Mutations in an antibody Fv designed against a CENP-V/GFA domain-containing protein

Target, a CENP-V/GFA domain-containing protein from leotiomyceta: MEGTCLCGAVTVTINDSELFSRPRGHLCHCLNCRKTASSAFGSNLAIESEKVTIKGAENMNVYADYDTTSGKCVRRHFCKTCGNPIQSIAEAYPGKTILKMGIFEKVMTPEWESFVKDRHPWISGLEGAVQFKAESGGEKV

Starting Fv, heavy (HC) and light (LC) variable domains, each numbered sequentially: VH: EVQLLESGGGLVQPGGSLRLSCAASGLTFSESDMTWVRQAPGKGLEWVSGIESYEGLTYYADSVKGRFTISRDNSKNTLYLQMNSLRAEDTAVYYCAKDDHDKGYFDYWGQGTLVTVSS VL: DIQMTQSPSSLSASVGDRVTITCRSSQGVRKGVAWYQQKPEKAPQSLIYAADKLPSGVPSRFSGSGSGTDFTLTISNLQPEDFATYYCQQRARYPETFGGGTKVEIK

In silico complex, binder last:
């Protein structure tokens, strides 16, 4: 499955034959994800970095964000031409990249939502998705 | 016992070239982000260039962009800085350092190698 | 590029003093600031990361604070080994620029 940034300078290919049979996507409602997605929430896929090929990676820049709930850095990659978010690298997901799923035409159904304590009150929780109050894998709601 | 050892410094004329090396031991080099920082005599620190372990992405200060090339050889645990079109203002001690991006600091530094650009 | 304006450029202090060094970024860097200590003819050493966190082994008399554009390094009980040059660095965006340095000298 292939996605591109708005201007086409960065192309991301997901090389996983089980991508839709074993979904791993999630929504994140924290303010940092809302800001970086420029949206009511972030739409993410945490996937093994070796399954991802990035063409035009030299056209990305990085914003290293140290103001996170864990206190650890999240390195936010974006296209330096059009500003489109591409991926994040975070210690919470070792060996993985957090793809920003807005660059893809087809997105698998998210399995969980994180930081639902920050979800806008006019947004309902996704039916069937695990609802985490804050960090993925933490306290459920 | 992480050790970083720079070499390849010396005297060079303006317009010349040098290649700096940084030999690393005591760490998993292929998984390490690496950087070059320089310090002109009697002056402050200047970030020069960085190379990530992921995808080999490289970044440069504006003062060296287009003239310097950072690279790595994971089979030799060695970081390189190819410096071309050298200028007098490139005269400095050049440090290599391991970049701990998760914490946001350089956790290991080499001793430095002196590059002098003089006619 | 993000400029880091560090002040003062030098200061004189006595053992036991409380000293404060400031650093201001030209753009918001959130908590993406590190502080370094450098003694003469030595490589720098990390002192503070993520604006206010101490690496293991750094004495608790060192503290950092700030977010956004204004950052402070404080040494609350200056010791003889603390006479050195201190640098801030923004780590939020490439190029990861340093401040101009503050030399702390014995009075």

All structures and binding effects described here are computed, and none is measured.

(1) The first variant pairs HC p.Leu57Gln with HC p.Gly104Met, using the starting Fv as the template. Leu57, in CDR-H2, rests against Ala57 in a target helix, and Gly104, in CDR-H3, grazes target Tyr66. Computed binding goes down sharply, and the complex cannot be modelled reliably. A polar amide may suit the alanine poorly, or methionine may crowd the tyrosine, but the two effects cannot be separated.

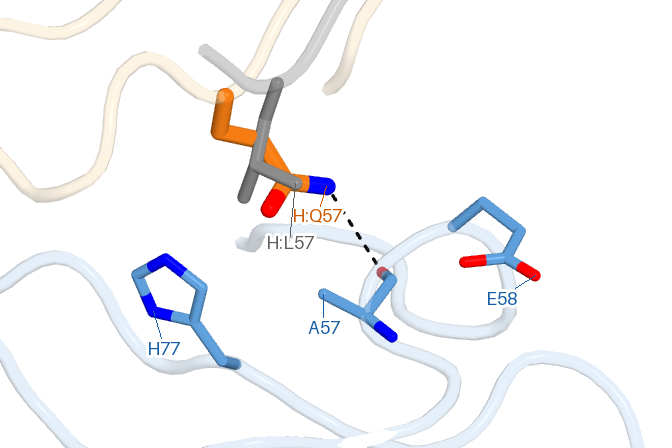
HC p.Leu57Gln near target Ala57, Glu58 and His77, with the old side chain in gray, the new one in orange and target residues in blue. In every panel, a dashed line is a polar contact in that particular model; the description keeps to bonds found in a majority of the models.

(2) LC p.Arg30Gln alters CDR-L1. Arg30 forms salt bridges with target Asp65 and Asp67, lies against Tyr63 and hydrogen-bonds to Asn32 and the Asp67 backbone, although it is also near the like-charged Lys35. The result is a large drop in computed binding. No dependable binding mode emerges, probably because the shorter, neutral glutamine cannot reproduce the network made by the guanidinium group.

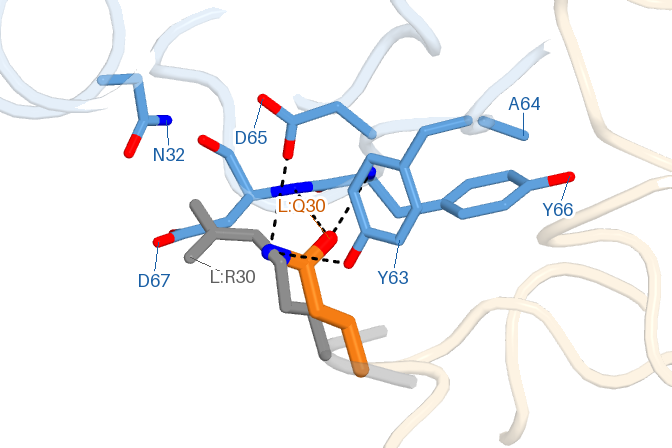
LC p.Arg30Gln with target Asn32 and the stretch from Tyr63 to Asp67.

(3) LC p.Ala92Val branches a small CDR-L3 side chain. Ala92 sits against target Tyr63 and shares a main-chain hydrogen bond with target Ala64. Computed binding goes down. The placement of this variant is uncertain, but so close an approach of the two backbones plausibly leaves little room beyond a methyl group.

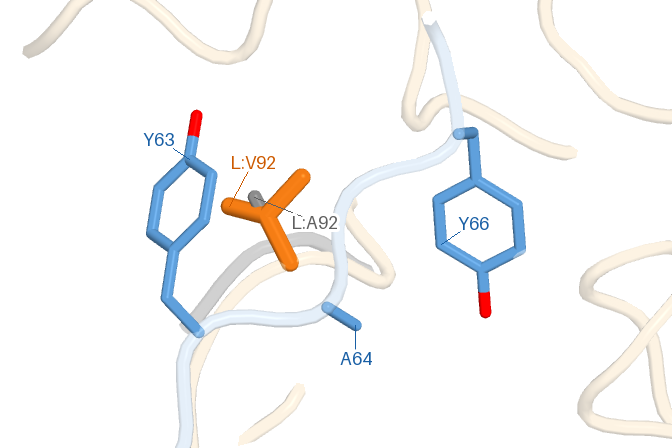
LC p.Ala92Val beside target Tyr63, Ala64 and Tyr66.

(4) HC p.Glu55Leu is combined with HC p.Lys103Arg. Glu55, in CDR-H2, has no consistent partner on the target, while Lys103, in CDR-H3, brushes target Tyr66. Computed binding goes up, and both mutations enter the template. Leu55 lightly touches target Ile54, Met60 and Gln87, and Arg103 remains marginal at Tyr66. Leucine may suit this partly nonpolar patch better than a carboxylate does, although neither mutation is tested alone.

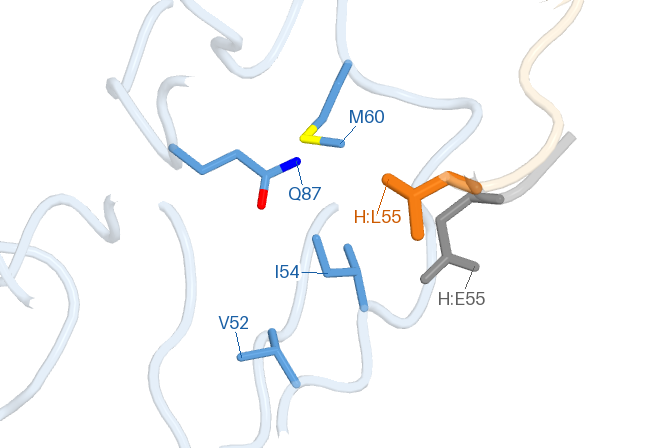
HC p.Glu55Leu near target Val52, Ile54, Met60 and Gln87.

(5) This variant carries HC p.Tyr54Ser and LC p.Lys31Arg. Tyr54, in CDR-H2, lies against target Ser49 and Ile89, and Lys31, in CDR-L1, against target Tyr66 and Asp67. Relative to the template, computed binding goes down. Ser54 makes no lasting contact, Arg31 keeps the lysine's partners, and HC Tyr59 newly meets target Val62. Loss of the aromatic ring is the likelier cause, though a cost from Arg31 cannot be excluded.

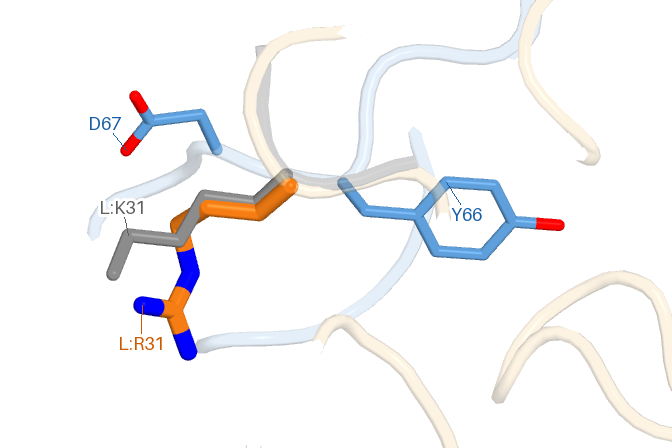
LC p.Lys31Arg beside target Tyr66 and Asp67.

(6) LC p.Ala92Pro places a ring at the position that contacts target Tyr63 and bonds to the Ala64 backbone. Computed binding goes down with this mutation. Pro92 preserves both interactions, but LC Arg30 no longer lies snugly against target Asp65, and LC Lys31 slips off target Tyr66. Taken with valine, this suggests that a residue larger than alanine disturbs the local fit.

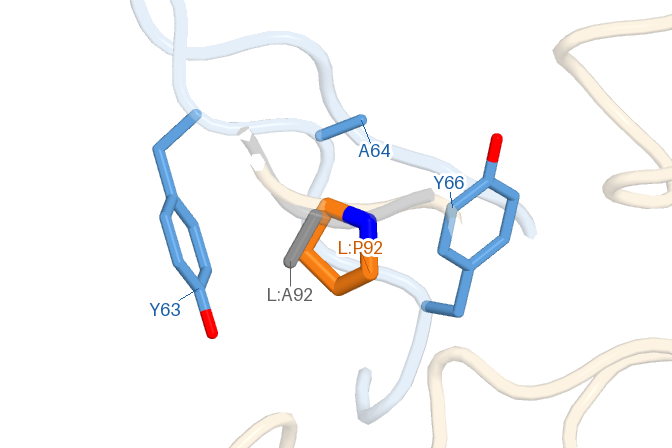
LC p.Ala92Pro with target Tyr63, Ala64 and Tyr66.

(7) HC p.Tyr54Asp, on its own, replaces the ring that covers target Ser49 and Ile89. Here computed binding goes down. Like serine, aspartate finds no stable partner. Both are short and polar, so the position probably needs the reach and nonpolar surface that tyrosine offers to the isoleucine.

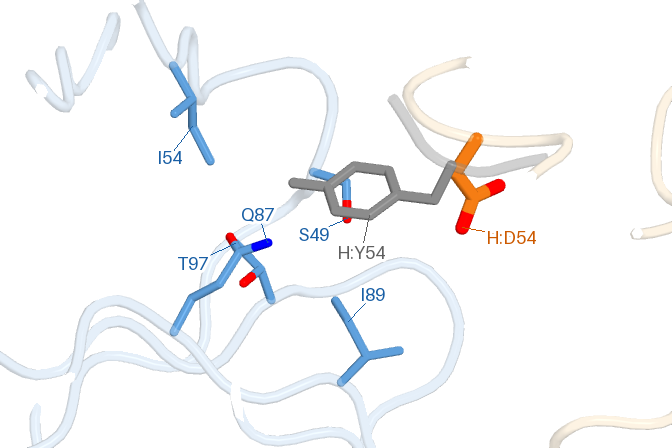
HC p.Tyr54Asp near target Ser49, Ile54, Gln87 and Ile89.

(8) LC p.Gly32Trp adds an indole in CDR-L1, where glycine only skims target Tyr66. Computed binding goes down steeply, leaving no trustworthy model of the complex. The faint original contact may mean that glycine is leaving room for the target loop, room that tryptophan would fill.

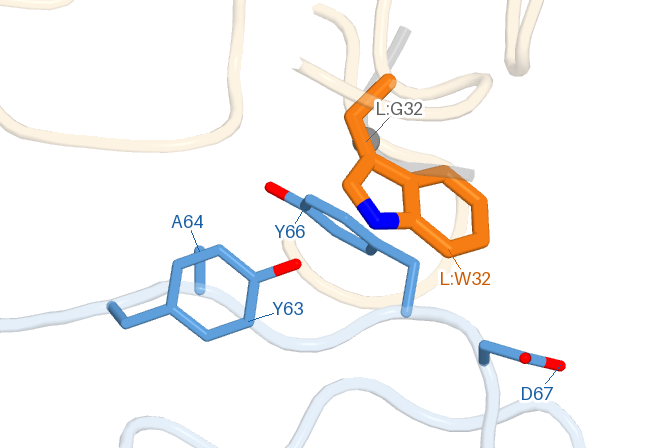
LC p.Gly32Trp among target Tyr63, Ala64, Tyr66 and Asp67.

(9) LC p.Arg91Tyr changes a CDR-L3 residue that, in the template, is in slight contact with target Ala64 and Tyr66. A large fall in computed binding follows, and the Fv is not docked with any certainty. Such light contacts do not explain the size of the loss. Arginine may support the antibody's own loops, or a rigid ring may obstruct Tyr66.

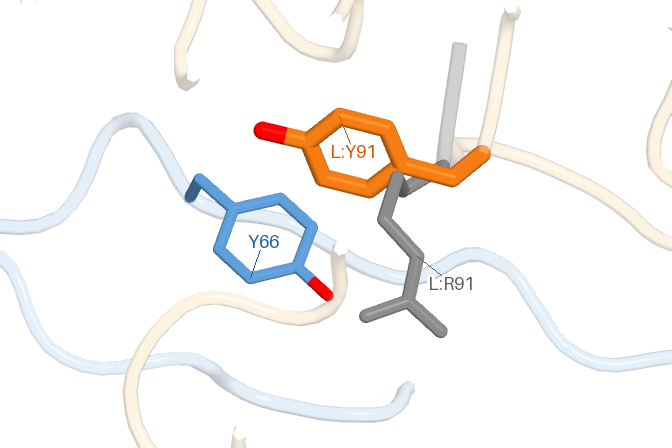
LC p.Arg91Tyr next to target Tyr66.

(10) HC p.His101Trp enlarges a CDR-H3 ring. His101 lies along target Arg75 and hydrogen-bonds to it, while its backbone bonds to target Tyr66. Computed binding is essentially unchanged, and the template keeps histidine. Trp101 retains the backbone bond and spreads over target Cys73, Arg75, Ile89 and Ala90, but makes no hydrogen bond to Arg75. The salt bridge to Arg75 passes from HC Glu52 to HC Asp33. The added surface may simply offset the lost bond.

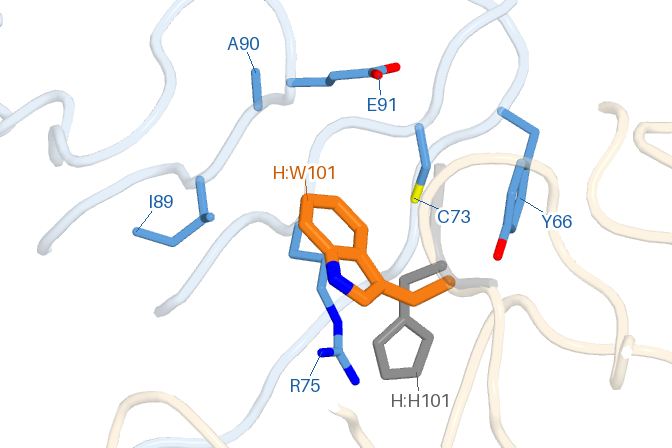
HC p.His101Trp with target Tyr66, Cys73, Arg75, Ile89 and Ala90.

(11) LC p.Arg93Met removes a charge from CDR-L3, where Arg93 makes only glancing contact with target Val62. Computed binding goes up, so this variant becomes the template. Met93 settles against target Tyr63. A flexible, nonpolar side chain probably complements that aromatic ring better than an arginine with no acidic partner on the target.

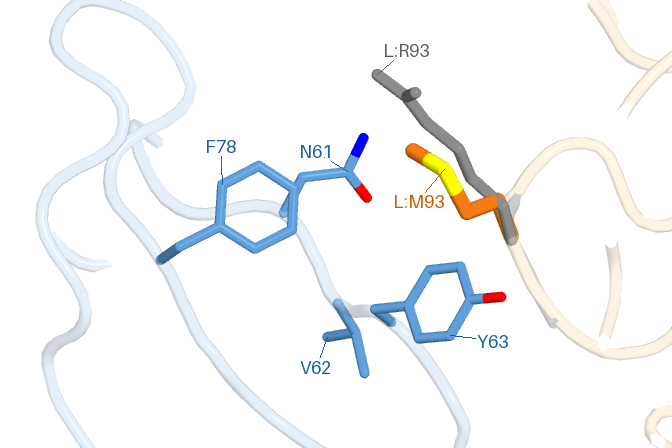
LC p.Arg93Met near target Asn61, Val62, Tyr63 and Phe78.

(12) LC p.Glu96Arg reverses the charge of a CDR-L3 residue that has no regular contact with the target. Again computed binding goes up, and the mutation is carried forward. Arg96 also stays clear of the target, but LC Arg30 gains main-chain hydrogen bonds with target Tyr66 and Asp67. On the HC side, Glu52 loses its salt bridge to target Arg75, Tyr54 leaves target Ser49, and Asp102 loses a main-chain bond to target Cys73. The benefit appears indirect, perhaps a shift of the Fv that favors CDR-L1.

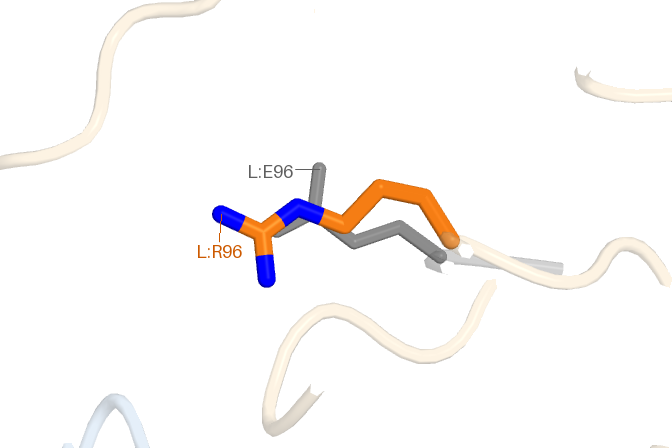
LC p.Glu96Arg, with no target residue near enough to be drawn.

(13) LC p.Arg30Lys exchanges one basic side chain for another. In the template, Arg30 forms a salt bridge with target Asp65, contacts Tyr63 and Asp67, and hydrogen-bonds to Asn32 and the backbone of Tyr66 and Asp67. Computed binding goes down by a wide margin. Lys30 keeps the salt bridge and the Asp67 contact but loses the rest, and LC Gly28 gives up its backbone bond to target Tyr63. New contacts from HC Asp33 to target Arg75 and from HC Tyr54 to target Gln87 do not compensate. Together with glutamine, this implies that the site needs the length and multiple hydrogen-bond donors of arginine as well as its charge.

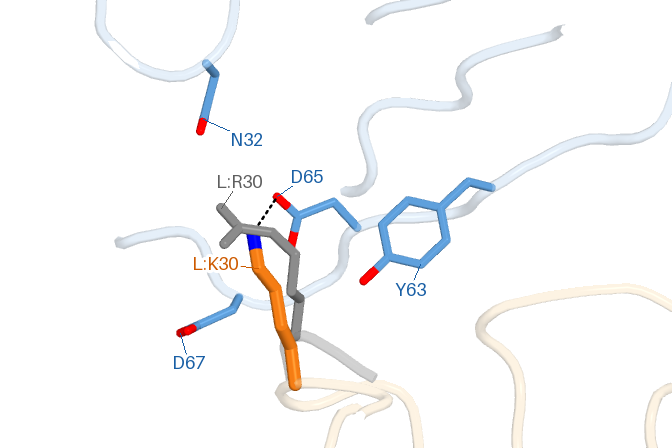
LC p.Arg30Lys with target Asn32, Tyr63, Asp65 and Asp67.

(14) LC p.Tyr94Lys replaces a CDR-L3 ring that leans on target Val62. Computed binding holds about level, and the template stands. Lys94 has no persistent contact, while HC Leu57 picks up target Glu58. Either the Val62 contact contributes little or the new contact makes up for it.

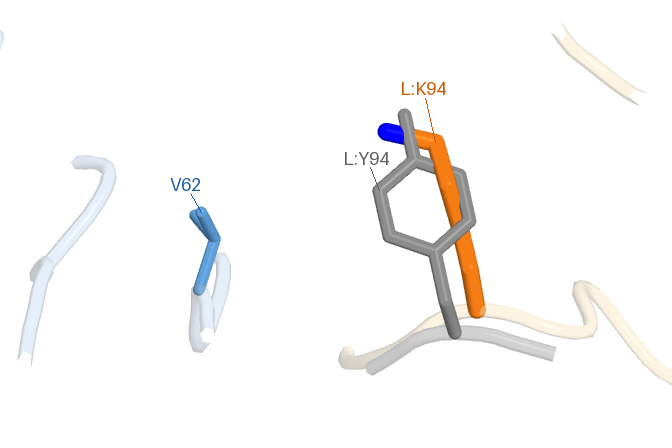
LC p.Tyr94Lys beside target Val62.

The best design is variant 12, which carries HC p.Glu55Leu, HC p.Lys103Arg, LC p.Arg93Met and LC p.Glu96Arg. Its computed binding is far above that of the starting Fv, and its interface is modelled with confidence.

Final Fv: VH: EVQLLESGGGLVQPGGSLRLSCAASGLTFSESDMTWVRQAPGKGLEWVSGIESYLGLTYYADSVKGRFTISRDNSKNTLYLQMNSLRAEDTAVYYCAKDDHDRGYFDYWGQGTLVTVSS VL: DIQMTQSPSSLSASVGDRVTITCRSSQGVRKGVAWYQQKPEKAPQSLIYAADKLPSGVPSRFSGSGSGTDFTLTISNLQPEDFATYYCQQRAMYPRTFGGGTKVEIK

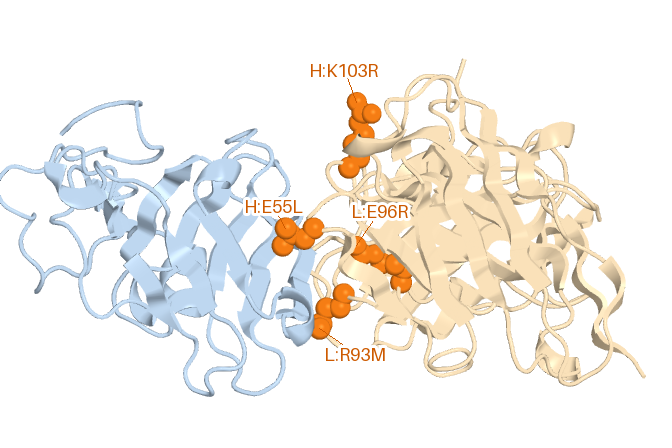
The final complex, with the target in pale blue, the Fv in pale orange and the side chains that differ from the start as orange spheres.

The predictions favor a binder centered on the target strand and loop running from Tyr63 to Asp67. They call for arginine at LC 30 to engage this segment and Asn32, with neither lysine nor glutamine an adequate substitute. Around it they favor glycine at LC 32, arginine at LC 91, alanine at LC 92 for the backbone pairing with Ala64, and nonpolar methionine at LC 93 against Tyr63. Arginine is preferred to glutamate at LC 96 despite making no direct contact, and LC 94 tolerates lysine as well as tyrosine.

On the HC side, the predictions favor tyrosine at 54, which in the final model covers target Ile89 and hydrogen-bonds to Gln87, and either histidine or tryptophan at 101 against target Arg75. HC Leu55 and Arg103 are supported only as a pair, as is the retention of HC Leu57 and Gly104. The changes they argue against are added bulk at LC 32 or 92, tyrosine at LC 91, short polar residues at HC 54, and the loss of the guanidinium group at LC 30.